# Shaping a minibinder against a hydroxyacylglutathione hydrolase

The target is hydroxyacylglutathione hydrolase from *Hexamita inflata*, or possibly one domain of it.

Target sequence: MPLIIQQFQFFKSFKENCYLAYDSEDKSCVVVDPGEESEKLLNEIIVNKLKLTHILITHAHLDHVFGYYNLKQAFPEAKIMLHENEIPIWNANTKCSTKMILKLIFGVKIHNDYLNIQKYLIKDKQVISIGKYNLEVLCTPGHTHGSVCFLERSEKIAFTGDTIFTDMLGNTKYPDANTQGNQEQLNQSVQLLKKEISGYIIYPGHRNYGDSTQVLQNKTE

Starting binder, 63 residues in three helices: MRRSLSSSSRISRRERERAREALVAALPSMFGADPDEVEAFVDRVFDEDEDGEIPRAFLELIE

Modelled complex:
């Protein structure tokens, strides 16, 4: 029985990718980067009788985390997991300018428990199970200081957030010290990914999922 | 410049541009977004907001 991966796309203008991943036999599931509150996502979990165990965050930019609340309300035992270096960005999402943009442009607000909700810190090489499948954490800083990828080695797939896409690298150019990227870190992380996920199918935080070969073949100076 | 008359206070061209610049600066840190995509998005939002409510509210926050 295969590992099933379903994509949900959020924030239409920015097209953030959320992934529902589950073991179709034992129904254990995770959600990667829940960008929006989605009744469609919730219904998919409920109708398929899935057991949501983890809400996995590749990095804490708002469009990858904003949908945490309705998942936690429906599945209170699900663990929100992110790298400790993402906590400053998680917290900075409550600044006044961000709240105003959410309200005026998107018609939504950050929930009252956002800062205090229980979060679990992930570490490099930590393993998170989905039934018989295993997601291994690979720290890949650069887009953000605490960016990670989640690798399933048996199926040769990786959730890469905004570190790499199939056709380009993640953006490191931010005006804000709390969200500041680092190009040298990203370059080192890409070298690590060349070794670790060559030939994998990647599931990135934006754009299309697919073969990693193009983005990992790099001869630029 | 021609402005529509309304019951709300109007904003100047300079004020609108300051609001635009501030919003363009804020969105990349929220979404990790490409600056060119952010600028296009902000322009659509401001163009669709005929009464100028969004740039006015945003200026009041940052000033």
């Amino acid at each position: 029985m295969p590992l099933i991966i379903q994509q949900f796309q959020f924030f239409k203008s920015f097209k953030e990718n959320c992934y529902l991943a589950y073991d179709s036999e034992d129904k254990s599931c995770v959600v990667v980067d829940p960008g929006e509150e989605s009744e469609k996502l919730l219904n998919e979990i409920i109708v398929n009788k899935l057991k949501l165990t983890h809400i996995l965050i590749t990095h804490a930019h708002l469009d990858h985390v904003f949908g945490y609340y309705n998942l936690k309300q429906a599945f209170p035992e699900a663990k929100i997991m992110l790298h400790e270096n993402e906590i400053p960005i998680w917290n900075a999402n409550t600044k006044c300018s961000t709240k105003m943009i959410l309200k005026l442009i998107f018609g939504v607000k950050i929930h009252n428990d956002y800062l205090n909700i229980q979060k679990y810190l992930i570490k490099d090489k930590q393993v998170i199970s989905i039934g018989k499948y295993n997601l291994e954490v690979l720290c890949t800083p650069g887009h953000t200081h605490g960016s990670v990828c989640f690798l399933e080695r048996s199926e040769k797939i990786a959730f890469t957030g905004d570190t790499i896409f199939t056709d380009m690298l993640g953006n490191t150019k931010y005006p804000d010290a709390n969200t500041q990227g680092n190009q040298e870190q990203l370059n080192q992380s890409v070298q690590l990914l060349k070794k670790e996920i060559s030939g994998y199918i990647i599931y990135p935080g934006h754009r299309n999922y697919g073969d990693s070969t193009q983005v990992l073949q790099n001869k630029t100076e | 410049m021609r402005r529509s008359l309304s019951s709300s206070s109007r904003i100047s061209r300079r004020e609108r541009e300051r609001a635009r610049e501030a919003l363009v600066a804020a969105l990349p840190s929220m979404f990790g977004a490409d600056p060119d995509e952010v600028e296009a998005f902000v322009d659509r939002v401001f163009d669709e907001d005929e009464d100028g409510e969004i740039p006015r509210a945003f200026l009041e926050l940052i000033e």

The site on the target combines a greasy helical face, running from Met100 to Phe106, with loops that present Phe14, Pro175 and polar residues such as Ser13, Asn171 and Lys173. All structures and binding outcomes here are computed rather than measured. Each design is made from the best one so far, the current lead, and compared with it.

## The hydrophobic face and its rim

The first design combines p.Ser29Thr and p.Phe58Met. In binder helix 1, Ser29 rests against target Asp176 and Thr179, while Phe58 in helix 3 covers target Met100 and Ile101. The pair is a predicted winner for binding, and both edits are carried forward. Thr29 makes a backbone hydrogen bond to target Gln180, and Met58 keeps the partners of the old ring. Either the new bond or methionine's flexibility could account for the gain.

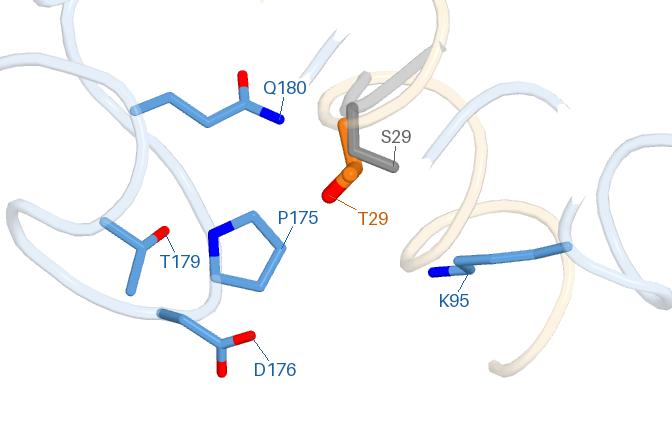
The p.Ser29Thr edit near target Asp176, Thr179 and Gln180, with the old side chain gray, the new one orange and target residues blue. The close-ups each come from a single predicted structure, whose polar contacts are dashed; some don't hold up in repeat predictions, and the text doesn't count them.

Next, p.Phe41His alters a helix 2 ring that lies against target Ser13, Phe14, Ile105 and Phe106. The modelled interface is plausibly far less stable, so the current lead stands. No reliable pose emerges, but histidine is probably too polar for this largely greasy patch.

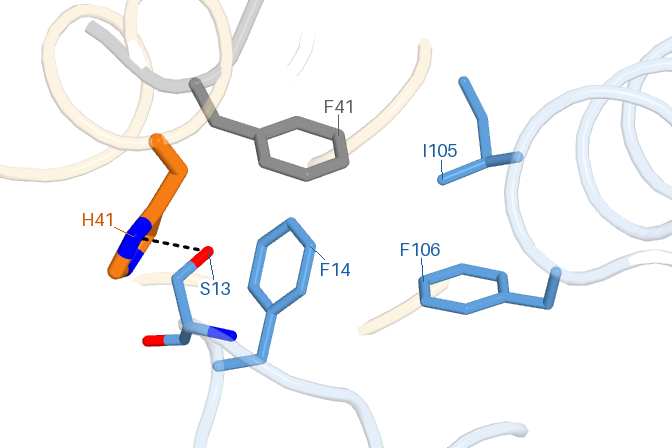
The p.Phe41His edit with target Ser13, Phe14, Ile105 and Phe106.

The edit p.Phe31Leu replaces a helix 1 ring nestled among target Phe11, Phe14, Asp63 and Phe106. This variant is predicted to perform worse than the current lead and is dropped. Leucine keeps the other partners but no longer reaches target Phe11, suggesting that this aromatic cluster prefers a large, flat side chain.

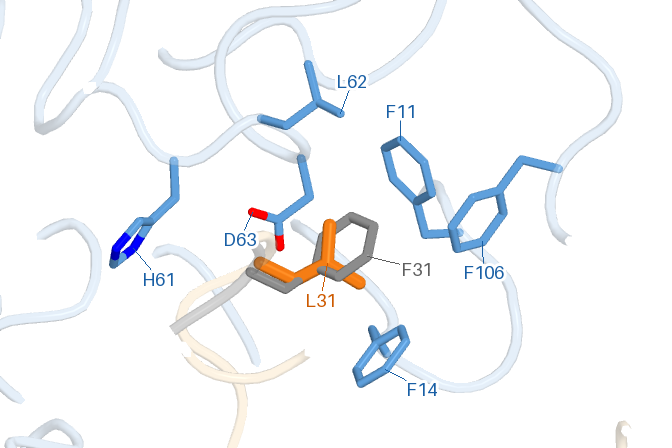
The p.Phe31Leu edit among target Phe11, Phe14, Asp63 and Phe106.

In helix 2, p.Pro35Ala accompanies p.Arg44Glu. The proline grazes target Asn171 and Lys173, and the arginine brushes target Ser13. Together the edits hurt computed binding, and neither is kept. Glu44 gains a hydrogen bond to target Ser13, while Ala35 has no lasting contact. One bond at the rim may not repay the loss of proline's rigidity, though the effects cannot be separated.

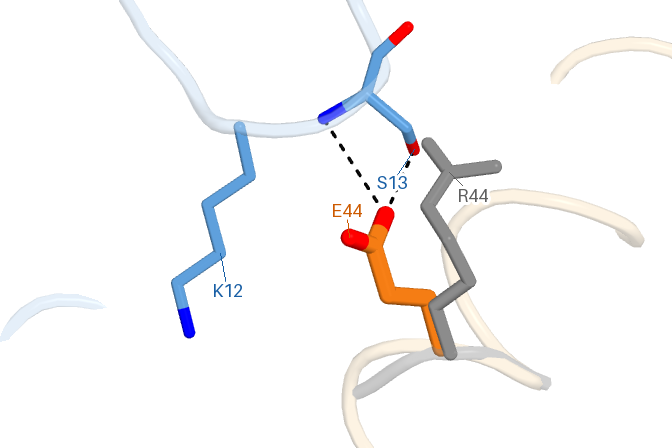
The p.Arg44Glu edit near target Lys12 and Ser13, with the old binder overlaid on the new pose.

The edits p.Ala26Gly and p.Met30Ala both fall in helix 1. Ala26 skims target Ile101, whereas Met30 presses on target Thr98 and Ile101 and shares a backbone-to-backbone hydrogen bond with target Leu62. This binder is expected to grip the target worse and is set aside. Ala30 retains the bond but loses the packing. That loss is a likely cause, although glycine may also loosen the helix.

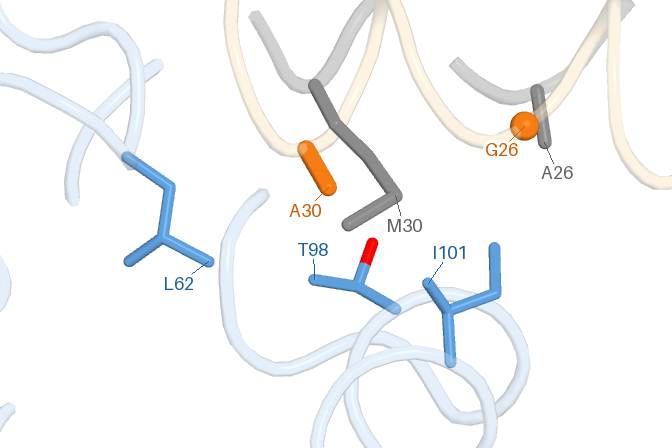
The p.Met30Ala and p.Ala26Gly edits with target Leu62, Thr98 and Ile101.

## Helix 1, the adjoining loop and their neighbours

The next design pairs p.Ala25Met in helix 1 with p.Asp34Glu in the binder's loop. The old residues only just reach target Pro175 and Asn171, respectively. The edits leave predicted binding about the same and are not adopted. Met25 finds no steady partner and Glu34 merely grazes target Met168, so the longer side chains appear to add little.

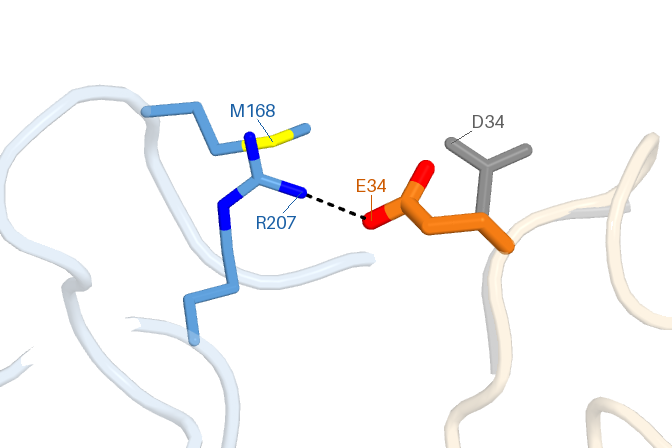
The p.Asp34Glu edit near target Met168 and Arg207, with the old binder overlaid on the new pose.

Another design combines p.Ala25Arg with p.Ala33Arg. Ala25 lightly touches target Pro175, and Ala33, in the loop, leans on target Phe14. This pair is a computed winner and becomes the current lead. Arg25 lies against target Pro175 and forms a salt bridge with target Asp176, while Arg33 stays on target Phe14. Binder Pro28 and Asp34 also settle against target Pro175 and Lys173, respectively. Arginine offers both a long stem for packing and a charged tip, which plausibly suits these loops, but neither edit can claim the gain alone.

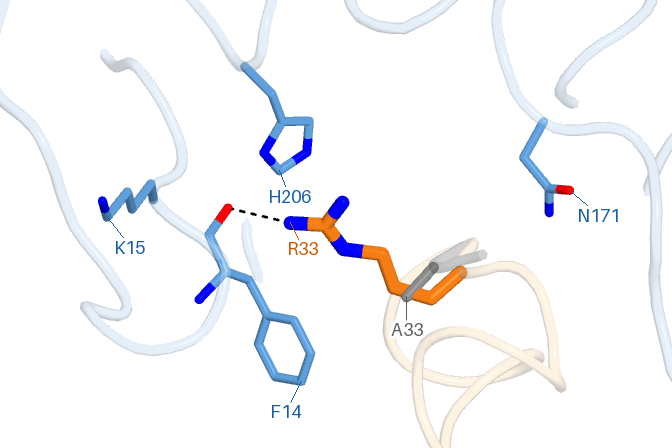
The p.Ala33Arg edit with target Phe14, Lys15, Asn171 and His206.

The edits p.Leu23Trp and p.Arg44Gln follow. Leu23 in helix 1 fits against target Ile101 and Ile105, and Arg44 has only a glancing contact with target Ser13. The predicted interface is plausibly much less stable, and both edits are discarded. The binder cannot be placed with confidence, so no contacts explain the result. One possibility is that tryptophan is too bulky for leucine's space.

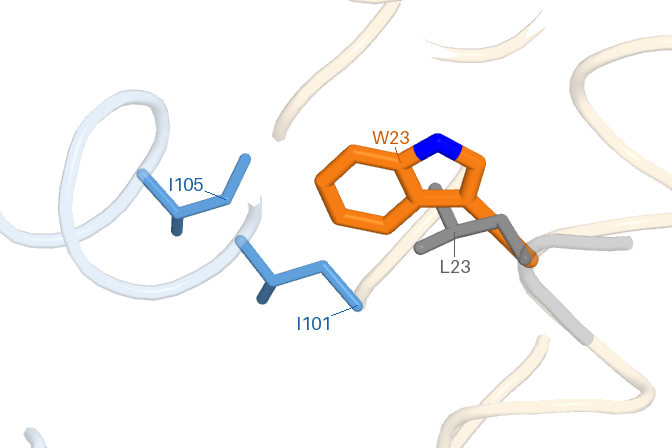
The p.Leu23Trp edit beside target Ile101 and Ile105.

Next, p.Asp34Glu is paired with p.Phe41Tyr. In the current lead, Asp34 forms a salt bridge with target Lys173, and Phe41 meets target Ser13, Ile105 and Phe106. The variant is predicted to perform worse and is not retained. Glu34 touches target Asn171 and Lys173 without the salt bridge, and Tyr41 keeps only target Ser13. As with histidine, added polarity may fit poorly at binder position 41, although the loop edit could share the cost.

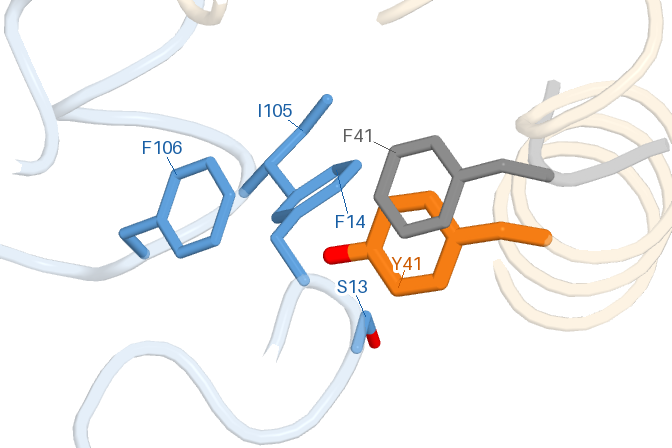
The p.Phe41Tyr edit with target Ser13, Phe14, Ile105 and Phe106.

Within the loop, p.Arg33Ser and p.Asp34Glu change the residues that engage target Phe14 and Lys173, respectively. The combination hurts modelled binding, so the current lead stays. Glu34 preserves the salt bridge and adds a hydrogen bond to target Tyr174, but Ser33 makes only faint contacts. Binder Arg25 and Pro28 also lose their packing against target Pro175. Serine may be too short and polar to seat the loop on target Phe14, though its effect is not isolated.

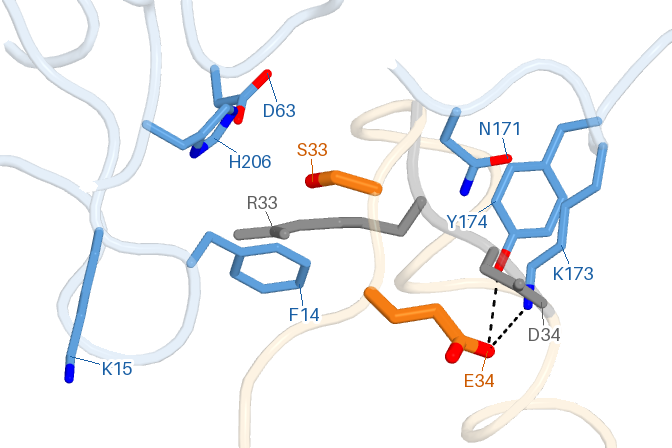
The p.Arg33Ser and p.Asp34Glu edits near target Phe14, Asn171, Lys173 and Tyr174.

## Helix 3 and the target's helical face

The edits p.Asp34Leu and p.Ala57Phe change the loop partner of target Lys173 and a helix 3 residue resting on target Met100. This binder is expected to grip the target less well and is dropped. Phe57 spans target Met100 and Leu104, but Leu34 cannot form the salt bridge, and binder Thr29 loses its bond to target Gln180. The extra hydrophobic contact apparently fails to offset the changes elsewhere.

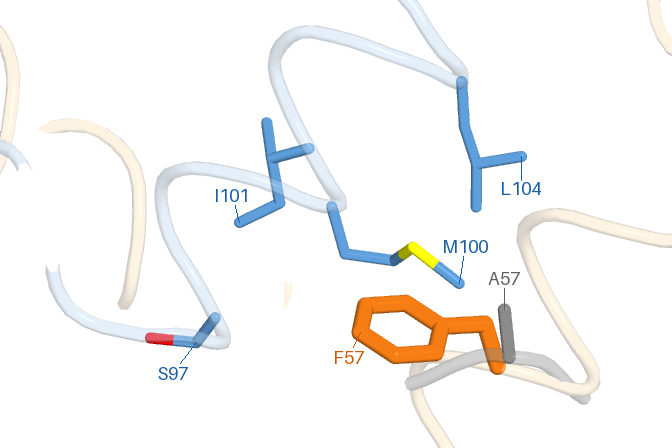
The p.Ala57Phe edit with target Ser97, Met100, Ile101 and Leu104.

On its own, p.Ala57Arg replaces the same alanine on target Met100. It leaves a weaker binder in the prediction, so alanine stays. Arg57 reaches target Met100 and Leu104, yet binder Thr29, Met30 and Phe31 lose contacts with target Gln180, Leu102 and Leu62, respectively. A larger residue here may shift how helix 1 sits.

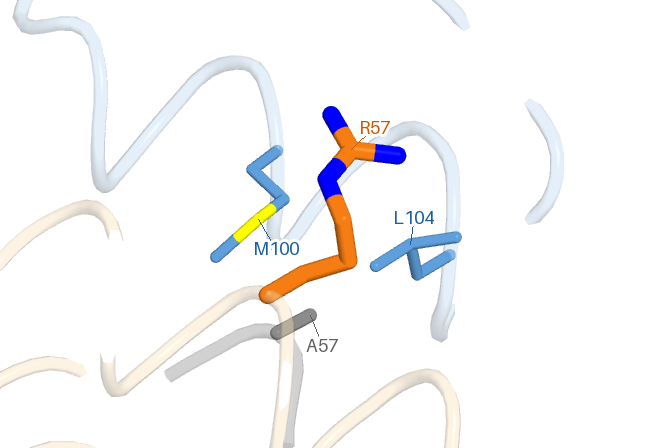
The p.Ala57Arg edit beside target Met100 and Leu104.

The next design joins p.Leu23Ile to p.Ala57Thr. The leucine contacts target Ile101 and Ile105, and the alanine contacts target Met100. The pair is a predicted loser for binding and is not kept. Ile23 has the same partners as leucine, while Thr57 trades target Met100 for Leu104. These contacts explain little, but both new residues are beta-branched, which helices tend to disfavor.

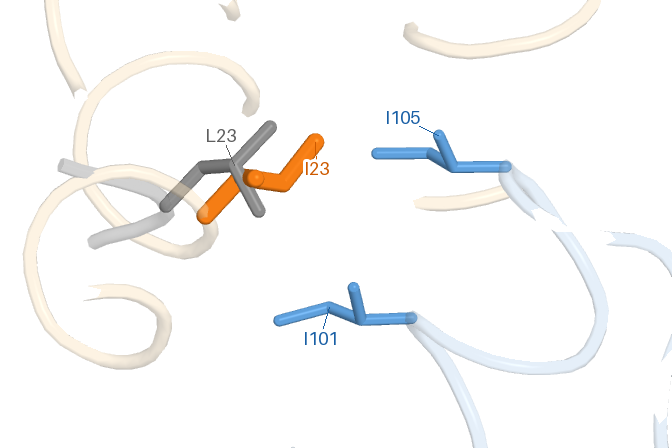
The p.Leu23Ile edit beside target Ile101 and Ile105.

## Around target Pro175 and Phe14

The edit p.Pro28Leu changes a helix 1 residue that sits against target Pro175. The modelled interface is plausibly more stable, and this design becomes the current lead. Leu28 keeps that contact, binder Phe31 and Arg33 gain backbone hydrogen bonds to target His61 and Asn171, respectively, and Arg33 reaches target His206. Removing proline may let the helix and loop settle more closely. The gain comes even though binder Asp34 loses its salt bridge to target Lys173.

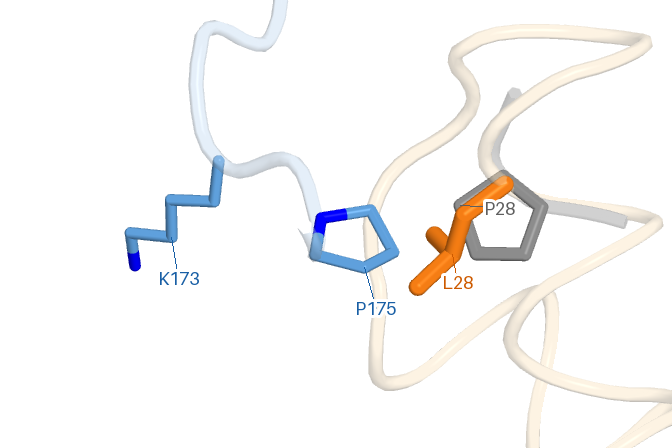
The p.Pro28Leu edit near target Lys173 and Pro175.

With p.Phe41Asn, an amide replaces the helix 2 ring that contacts target Ser13, Phe14, Ile105 and Phe106. The variant is predicted to perform far worse than the current lead and is rejected. Asn41 hydrogen bonds to target Ser13 and touches Phe14, but loses Ile105 and Phe106. A polar bond seems a poor exchange for covering this hydrophobic patch.

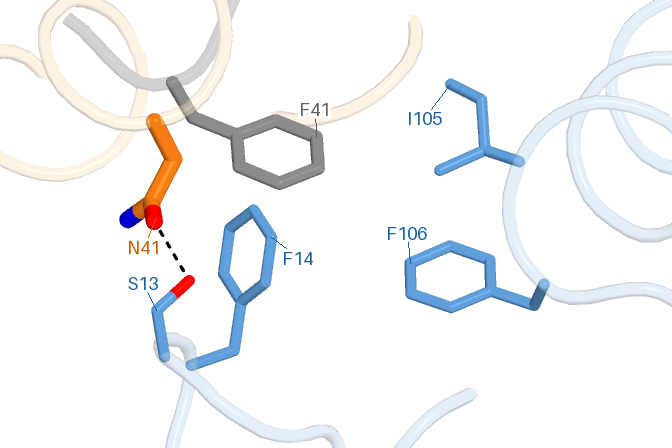
The p.Phe41Asn edit with target Ser13, Phe14, Ile105 and Phe106.

## The whole interface

The best design overall carries p.Ala25Arg, p.Pro28Leu, p.Ser29Thr, p.Ala33Arg and p.Phe58Met. Its predicted binding is far better than that of the start, and its interface is modelled with confidence.

Final sequence: MRRSLSSSSRISRRERERAREALVRALLTMFGRDPDEVEAFVDRVFDEDEDGEIPRAMLELIE

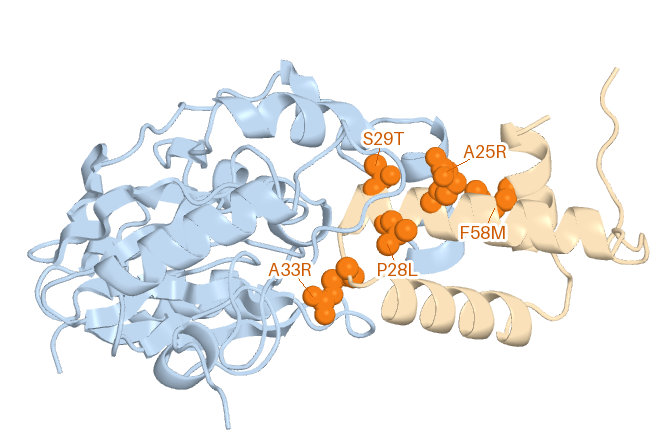
The final complex, with the target pale blue, the binder pale orange and side chains that differ from the start as orange spheres.

The predictions favor a hydrophobic center built from binder Leu23, Met30, Phe31 and Phe41. The evidence is clearest for the two rings, each tested alone: Phe41 covers target Phe14, Ile105 and Phe106, and Phe31 reaches target Phe11 where leucine does not. Leu23 and Met30 supply nonpolar bulk around target Ile101, though their support comes from paired edits.

Toward the target's loops, the predictions favor leucine over proline at binder position 28, together with arginines at 25 and 33, which lie against target Pro175 and Phe14. The arginines are supported as a pair, as are binder Thr29 and Met58. Alanine fares best among the residues tried at binder position 57.

They disfavor polar replacements for binder Phe41, smaller side chains at 31 and probably 30, and added bulk at 57 and probably 23. A new contact at the rim is not expected to help if the hydrophobic center loses its fit in exchange.